The target is the heat shock protein HspQ from an Omnitrophica bacterium, possibly a single domain of it. The site is a patch of strands, loops and helices where acidic and basic side chains lie beside greasy ones. The binder is a 113-residue nanobody, numbered sequentially along its chain rather than by an antibody scheme.

Target sequence: MNGKKVSNFKFEVGQIIFHKRYKYRGVIFDRDPACKADESWYQKNQTQPDRKQPWYHVLVHDAAHTTYVAESNLEPDDTGEPVRHPILPRIFKSFVNNRYYHQSMN

Starting nanobody: DVQLVESGGGLVQPGGSLRLSCAASESIAGVVLMAWYRQGPGEQRELVAVISKEGGTDYADSVKGRFTISRDNAKNMVYLLMSNLRPEDTAVYYCNRIGPGPWGQGTQVTVSS

Backbone model:
Amino acid sequence: MNGKKVSNFKFEVGQIIFHKRYKYRGVIFDRDPACKADESWYQKNQTQPDRKQPWYHVLVHDAAHTTYVAESNLEPDDTGEPVRHPILPRIFKSFVNNRYYHQSMN
Amino acid sequence: DVQLVESGGGLVQPGGSLRLSCAASESIAGVVLMAWYRQGPGEQRELVAVISKEGGTDYADSVKGRFTISRDNAKNMVYLLMSNLRPEDTAVYYCNRIGPGPWGQGTQVTVSS
Repeated sequence: MNGKKVSNFKFEVGQIIFHKRYKYRGVIFDRDPACKADESWYQKNQTQPDRKQPWYHVLVHDAAHTTYVAESNLEPDDTGEPVRHPILPRIFKSFVNNRYYHQSMN
Repeated sequence: DVQLVESGGGLVQPGGSLRLSCAASESIAGVVLMAWYRQGPGEQRELVAVISKEGGTDYADSVKGRFTISRDNAKNMVYLLMSNLRPEDTAVYYCNRIGPGPWGQGTQVTVSS
């Protein structure tokens, strides 16, 4: 009853994921229970996934940019390989069991 | 659309201090990362400080030890306490989530001798 799982997110912050359509890996660094981008941005999105599902902010592996992606476009990463991104060490401080964390786990 | 309103900037002498504030129009309690950026004259916008909802922080090397980011999720506020200011800290300061935008108007900080 306590709404700690306010929405049924499939993926966690710090989880490595794979974009099914554009075929890239990344790590989730933030998430929303529904699309928070404005309508102008959304109308330019080529896949136009349902706005009312979870949407994730992703640090794109081997790139300098981030993406904002609907849950339906993602699946878990199966490679087990770390992600490289220039912002990643500014946000995540540890990497344990294939997941990134904002704080050191000393 | 989330609106972010930055304030607290001004003119200050080198060595001085300022406290910047950022008011969000929607709850930030669920937002994992909040940040301060700055953009100096003719420069690209740079990431200055980051804070997670669990309280973890990170800073650009140029401001470590001088700047402190904090957040008050109950008040939907993010703060940047700037100490020992230098002329090189002169910039427009912006608050946002990590990402490409959209950006608010920012707040001007001018450090002049």

Nothing here is measured in a lab: every structure and every outcome is a computed prediction.

At the start, the nanobody's CDR1 loop lies against target Phe29, Asp30 and Ile91. CDR2 reaches target Arg90, Lys93 and His102, while CDR3 meets target Phe29, Asp30, Asp32 and His57. Framework Leu47 also rests on target Arg90. Each variant is built on and compared with the baseline, the best design so far, and mutations always refer to the nanobody.

The first variant is Val32His/Ile98Trp. Val32, in CDR1, sits against target Asp30 and forms a backbone hydrogen bond with it, while Ile98, in CDR3, leans on target Phe29. The pair is predicted to be very damaging, and no reliable complex emerges. Tryptophan may be too bulky beside Phe29, but the histidine could also be responsible.

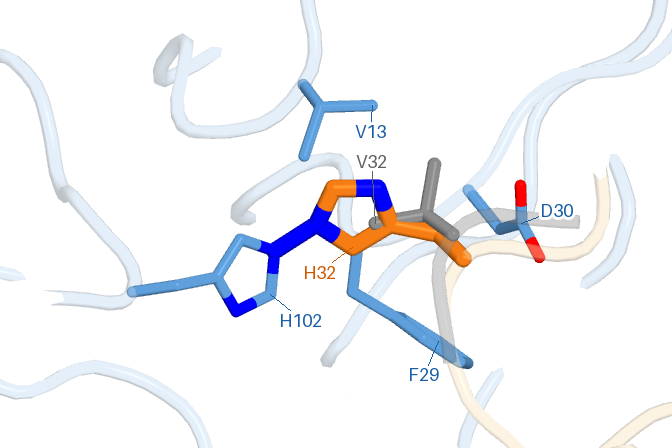
Val32His near target Val13, Phe29, Asp30 and His102, with the old side chain in gray, the new one in orange and target residues in blue. The close-ups each come from a single predicted structure, whose polar contacts are dashed; the discussion ignores those that don't recur across predictions.

In Val31Leu/Arg97Lys, the CDR1 valine only grazes target Asp30, whereas CDR3's Arg97 forms salt bridges with target Asp30 and Asp32 and lies against target His57. Predicted affinity is much lower, with no trustworthy binding arrangement. Lysine keeps the positive charge, but it may be unable to span neighboring carboxylates as arginine's broad guanidinium group does.

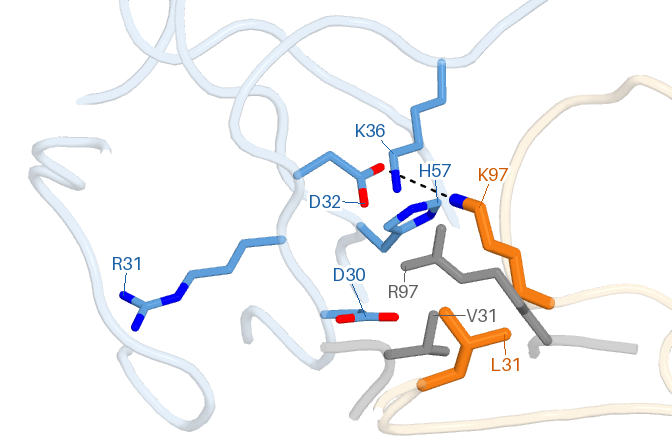
Arg97Lys and Val31Leu with target Asp30, Arg31, Asp32, Lys36 and His57.

Val32Tyr/Gly56Asp replaces the valine on target Asp30 and a CDR2 glycine that has no lasting contact. This variant is predicted to bind much more tightly and becomes the baseline. Tyr32 keeps the backbone bond to Asp30 and extends to target Val13. Asp56 gains a backbone hydrogen bond with target His102 and nestles against it and target Gln103, while the nanobody's Leu33 adds a backbone bond to Asp30. Both new side chains cover more of the target, so either or both could account for the gain.

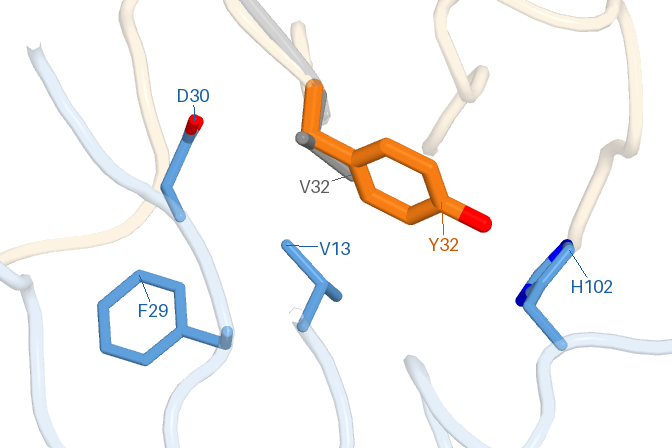
Val32Tyr with target Val13, Phe29, Asp30 and His102.

Tyr32Phe/Thr57Asn removes the hydroxyl from the ring lying on target Val13 and Asp30, and swaps a CDR2 threonine that brushes target His102. The change is expected to hurt badly. Phe32 still covers Val13 and Asp30, and reaches His102, but the backbone bond to Asp30 is gone. Asn57 finds no stable partner, and the nanobody's Leu47 and Asp56 lose their packing on target Arg90 and Gln103, respectively. The loss may come from this general loosening, so it cannot be pinned on the hydroxyl.

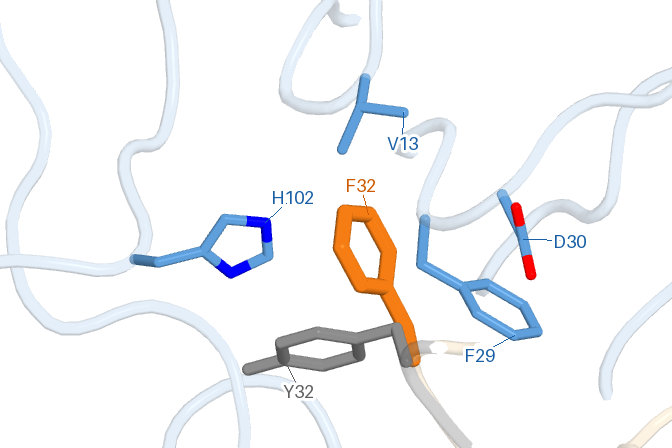
Tyr32Phe with target Val13, Phe29, Asp30 and His102, the old binder overlaid on the new pose.

Val31Ile/Gly99Met enlarges two residues on the fringe: Val31 is just within reach of target Asp30, and Gly99, in CDR3, of target Thr66. The result is predicted to be very harmful, and the nanobody has no convincing placement. Perhaps CDR3, as it sits in this baseline, leaves no room for a methionine.

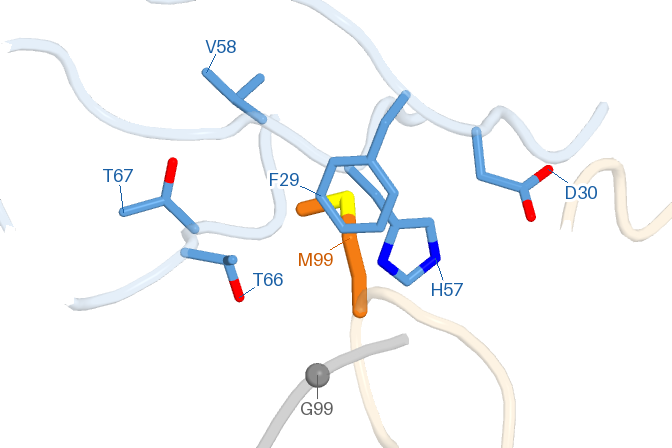
Gly99Met with target Phe29, Asp30, His57, Val58, Thr66 and Thr67, the variant overlaid on the earlier design's pose.

Val31Arg/Arg97Tyr puts an arginine at the lightly engaged position 31 and removes the one paired with target Asp30 and Asp32. Predicted affinity falls steeply, and the docking is uncertain. A neutral tyrosine cannot form salt bridges, and an arginine on another loop apparently does not make up for them.

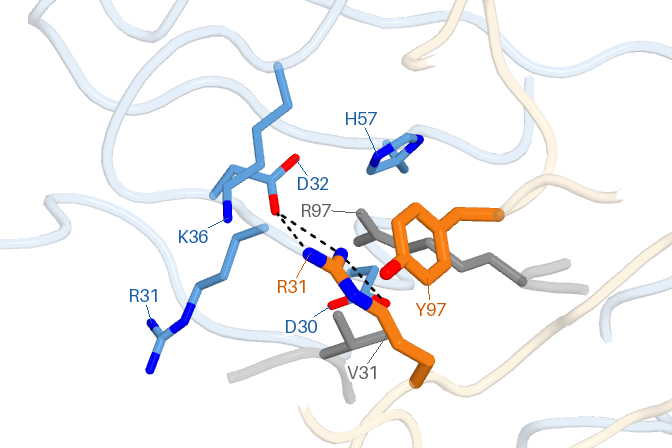
Arg97Tyr and Val31Arg with target Asp30, Arg31, Asp32, Lys36 and His57.

Gly55Asn/Tyr59Trp alters the edges of CDR2, where Gly55 has no regular partner and Tyr59 skims target Arg90. The variant is predicted to bind far more weakly, without a dependable complex. Such sparse contacts do not explain the result, though the loop's shape may rely on these residues.

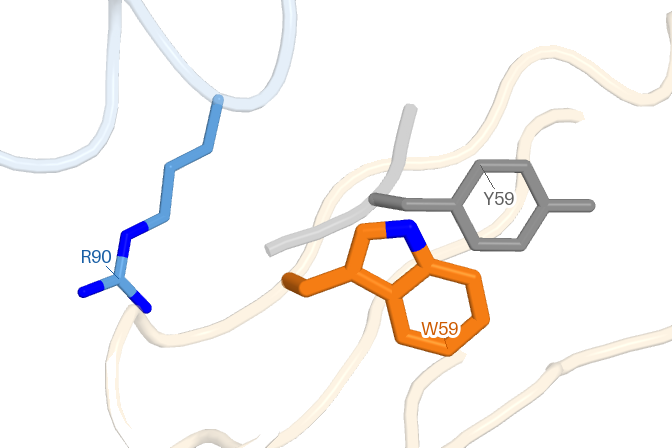
Tyr59Trp beside target Arg90.

Val31Arg/Asp58Leu combines the arginine at position 31, where valine grazes target Asp30, with a change to CDR2's Asp58, which forms salt bridges with target Arg90 and Lys93. This is predicted to be strongly damaging. The nanobody moves, and its new arginine pairs with target Asp30 and Asp32 and hydrogen-bonds to the backbone of target Arg31, but comes close to the positive target Lys36. Leu58 hardly reaches target Ile87 and Arg90, and Leu47 lets go of Arg90. Despite added contacts from Thr57 and CDR3, giving up the salt bridges for so little packing is a plausible cost.

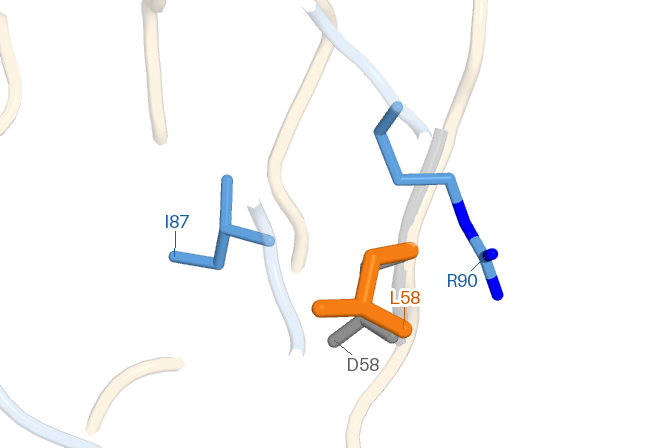
Asp58Leu with target Ile87 and Arg90, the old binder overlaid on the new pose.

Tyr32Arg/Ser52Arg introduces positive charges in place of the tyrosine on target Val13 and Asp30 and a CDR2 serine at the edge of target His102. It is expected to hurt greatly, and no credible pose is found. Long, charged side chains may fit poorly near the greasy target Val13 and Ile91.

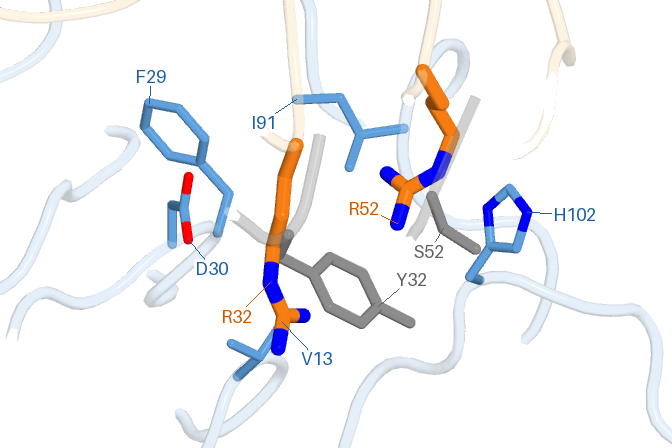
Tyr32Arg and Ser52Arg with target Val13, Phe29, Asp30, Ile91 and His102.

With Asp58Ser/Ile98Pro, the residues replaced are the partner of target Arg90 and Lys93 and the isoleucine on target Phe29. Predicted affinity is far lower, and the complex is poorly defined. Serine offers neither charge nor much surface, and proline could distort CDR3 right next to Arg97.

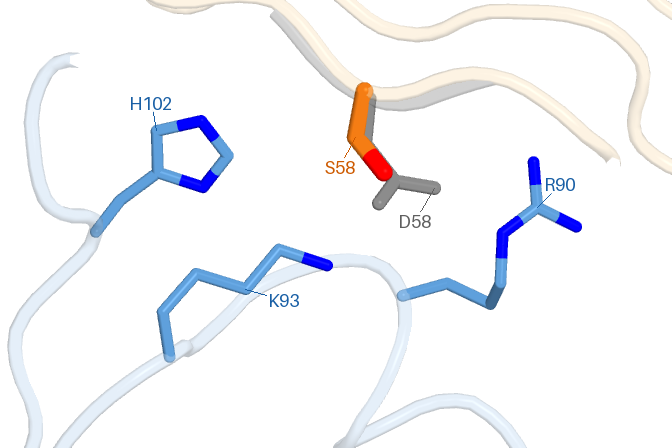
Asp58Ser with target Arg90, Lys93 and His102, the variant overlaid on the earlier design's pose.

Leu33Tyr/Asp58Gln changes that same aspartate along with CDR1's Leu33, which is tucked against target Phe29 and Ile91 and has a backbone bond to target Asp30. The combination is predicted to be severely harmful, leaving no reliable model of binding. Tyrosine may overfill the leucine's hydrophobic niche, while glutamine gives up the salt bridges.

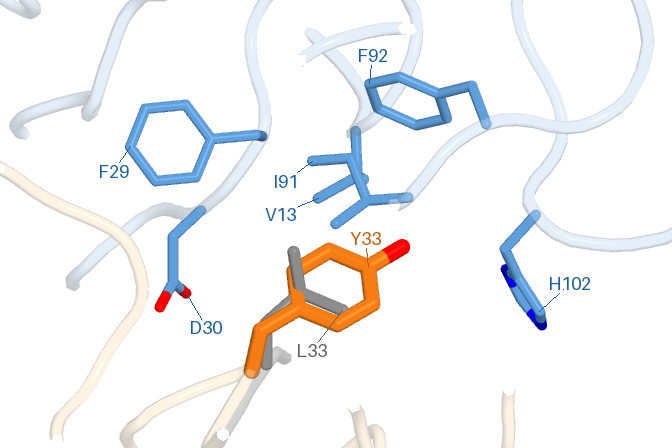
Leu33Tyr with target Val13, Phe29, Asp30, Ile91, Phe92 and His102.

Tyr59Leu/Ile98Asp swaps the tyrosine at the margin of target Arg90 and the isoleucine resting on target Phe29. Much weaker binding is predicted, again without a settled pose. A carboxylate is likely a poor neighbor for Phe29, especially with the target's own aspartates nearby.

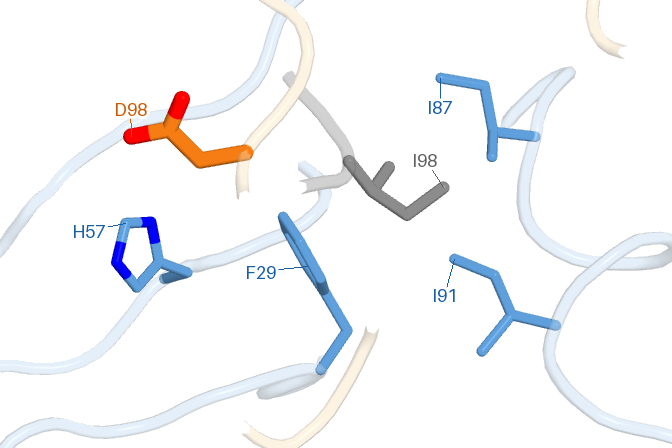
Ile98Asp with target Phe29, His57, Ile87 and Ile91, the variant overlaid on the earlier design's pose.

Asp56His/Asp58Tyr exchanges both CDR2 aspartates for rings. Asp56 has been touching target His102 and Gln103, and Asp58 pairing with target Arg90 and Lys93. The variant is predicted to be advantageous and takes over as the baseline. The nanobody settles into a shifted position, with His56 on target Ile91 and Lys93, and Tyr58 across target Pro86, Ile87 and Arg90. In CDR3, Ile98 gains a backbone bond with target His57 and contact with target Thr66, and Pro100 meets target Trp41. Leu47's hold on Arg90 and Leu33's backbone bond are lost. Broad packing seems able to outweigh the former salt bridges, although neither ring can be credited alone.

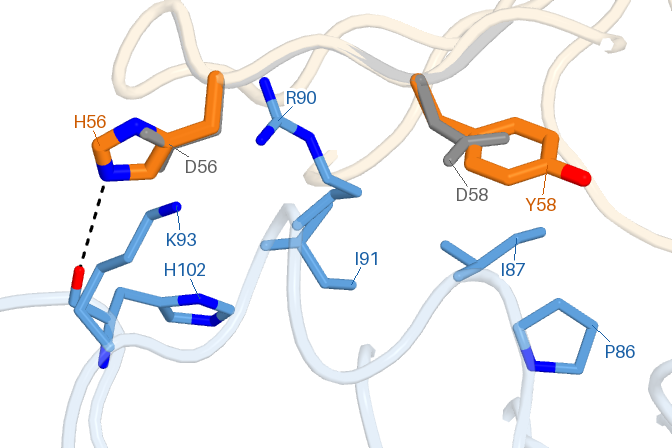
Asp56His and Asp58Tyr with target Pro86, Ile87, Arg90, Ile91, Lys93 and His102, the old binder overlaid on the new pose.

Val31Ile/Gly99Met now returns on this baseline, where Val31 still grazes target Asp30 and Gly99 lightly touches target His57 and Thr66. This time it is expected to help, and both mutations are carried forward. Ile31 remains peripheral, but Met99 spreads over target Lys36, Ala37, His57 and Tyr68, while Arg97 stops packing on His57. The contacts point to methionine as the likelier contributor. The shifted pose may have given it room, which would explain how identical mutations can have opposite predicted effects in different backgrounds.

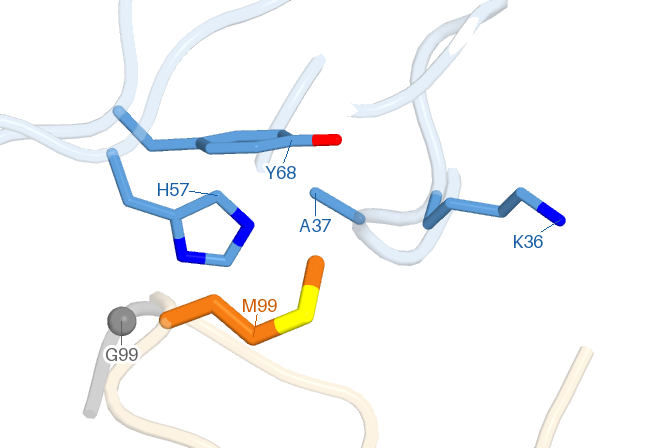
Gly99Met with target Lys36, Ala37, His57 and Tyr68.

Tyr32Gly/Tyr58Asn removes the ring covering target Val13, Asp30 and His102 and the one on target Pro86, Ile87 and Arg90. Predicted affinity drops sharply. Gly32 keeps only the backbone bond to Asp30, while Asn58 touches Arg90 and hydrogen-bonds to the backbone of target Pro89. The nanobody shifts, restoring Leu47's contacts with Arg90 and Leu33's backbone bond, but Ser52, His56 and Thr57 each lose an interaction. The hydrogen bonds gained probably cannot replace so much aromatic surface.

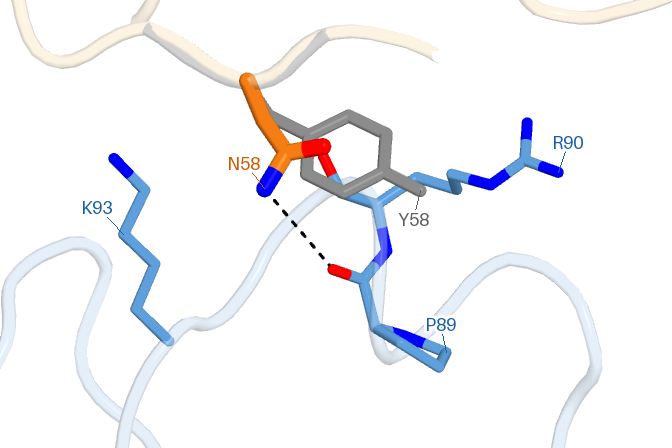
Tyr58Asn with target Pro89, Arg90 and Lys93, the old binder overlaid on the new pose.

His56Asp/Arg97Leu replaces the histidine on target Ile91 and Lys93, together with the arginine that pairs with target Asp30 and Asp32 and hydrogen-bonds to target His57. The effect is predicted to be highly damaging. Asp56 forms a salt bridge with Lys93, but Leu97 has no lasting contact. Tyr32 trades Val13 and its backbone bond to Asp30 for target Ile91 and a hydrogen bond to His102. Since aspartate at 56 served in an earlier baseline, the missing arginine is the stronger suspect.

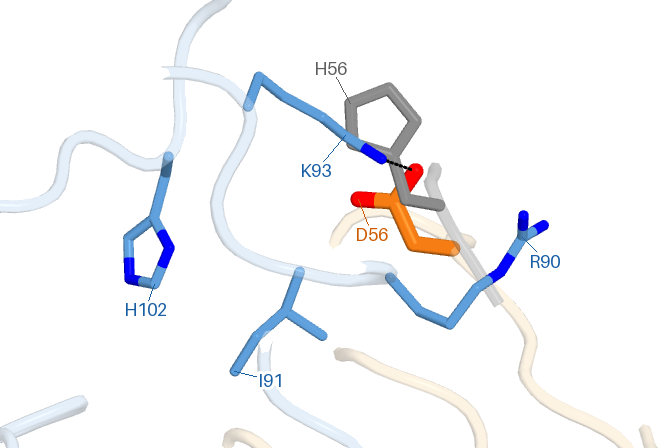
His56Asp with target Arg90, Ile91, Lys93 and His102.

His56Gly/Met99Gly strips the side chains from the histidine on target Ile91 and Lys93 and the methionine on target Lys36, Ala37, His57 and Tyr68. The variant is predicted to bind more weakly. Gly56 scarcely reaches target Arg90, and Gly99 only brushes His57. Pro100 picks up Ala37, but Arg97 loses its hydrogen bond to His57. Lost packing is the likely cause, though the two positions cannot be separated.

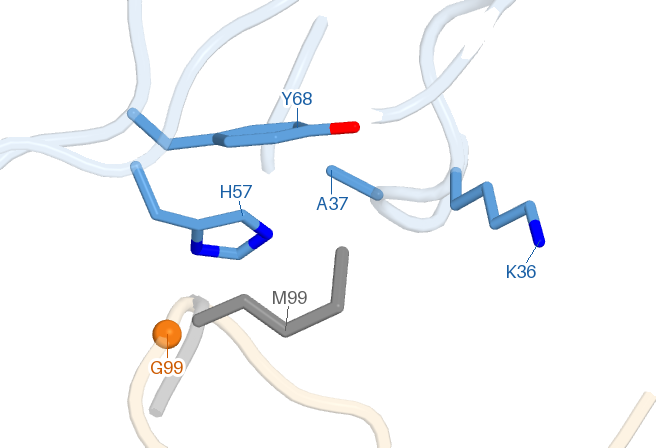
Met99Gly with target Lys36, Ala37, His57 and Tyr68.

The best design overall therefore carries Val31Ile/Val32Tyr/Gly56His/Asp58Tyr/Gly99Met. It is predicted to bind much more tightly than the starting nanobody, and its interface is modelled with confidence.

Final nanobody: DVQLVESGGGLVQPGGSLRLSCAASESIAGIYLMAWYRQGPGEQRELVAVISKEGHTYYADSVKGRFTISRDNAKNMVYLLMSNLRPEDTAVYYCNRIMPGPWGQGTQVTVSS

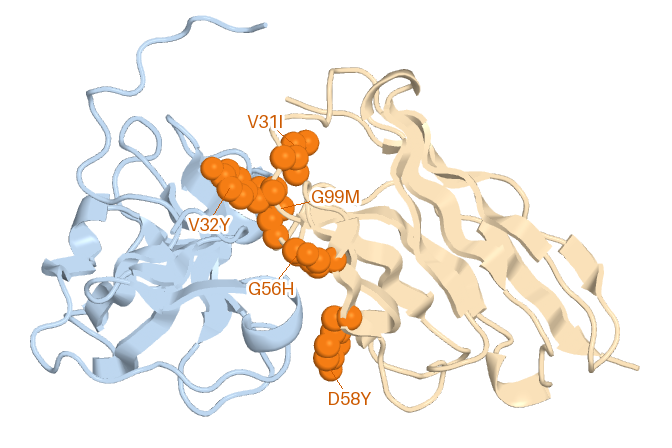
The whole final complex, with the target in pale blue, the nanobody in pale orange and side chains that differ from the start as orange spheres.

The predictions favor a binder that combines a charged anchor with broad packing, though mutations tested in pairs leave each residue's role an inference. The anchor is arginine at nanobody position 97, facing target Asp30 and Asp32. Beside it, they favor medium-sized hydrophobic residues: Leu33 on target Phe29 and Ile91, and Ile98 on target Phe29 and Thr66.

Around that core, the predictions favor rings. Tyr32 covers target Val13, Asp30 and His102, His56 lies on target Ile91 and Lys93, and Tyr58 spans target Pro86, Ile87 and Arg90. With those CDR2 rings in place, a long, flexible Met99 suits the surface formed by target Lys36, Ala37, His57 and Tyr68, next to Pro100 on target Trp41 and Tyr68.

The predictions argue against replacing Arg97, even with lysine, and against putting extra bulk, charge or proline beside target Phe29. They also disfavor shrinking the side chains at 32, 56, 58 and 99, or giving up the salt bridges at 58 without gaining substantial packing in return.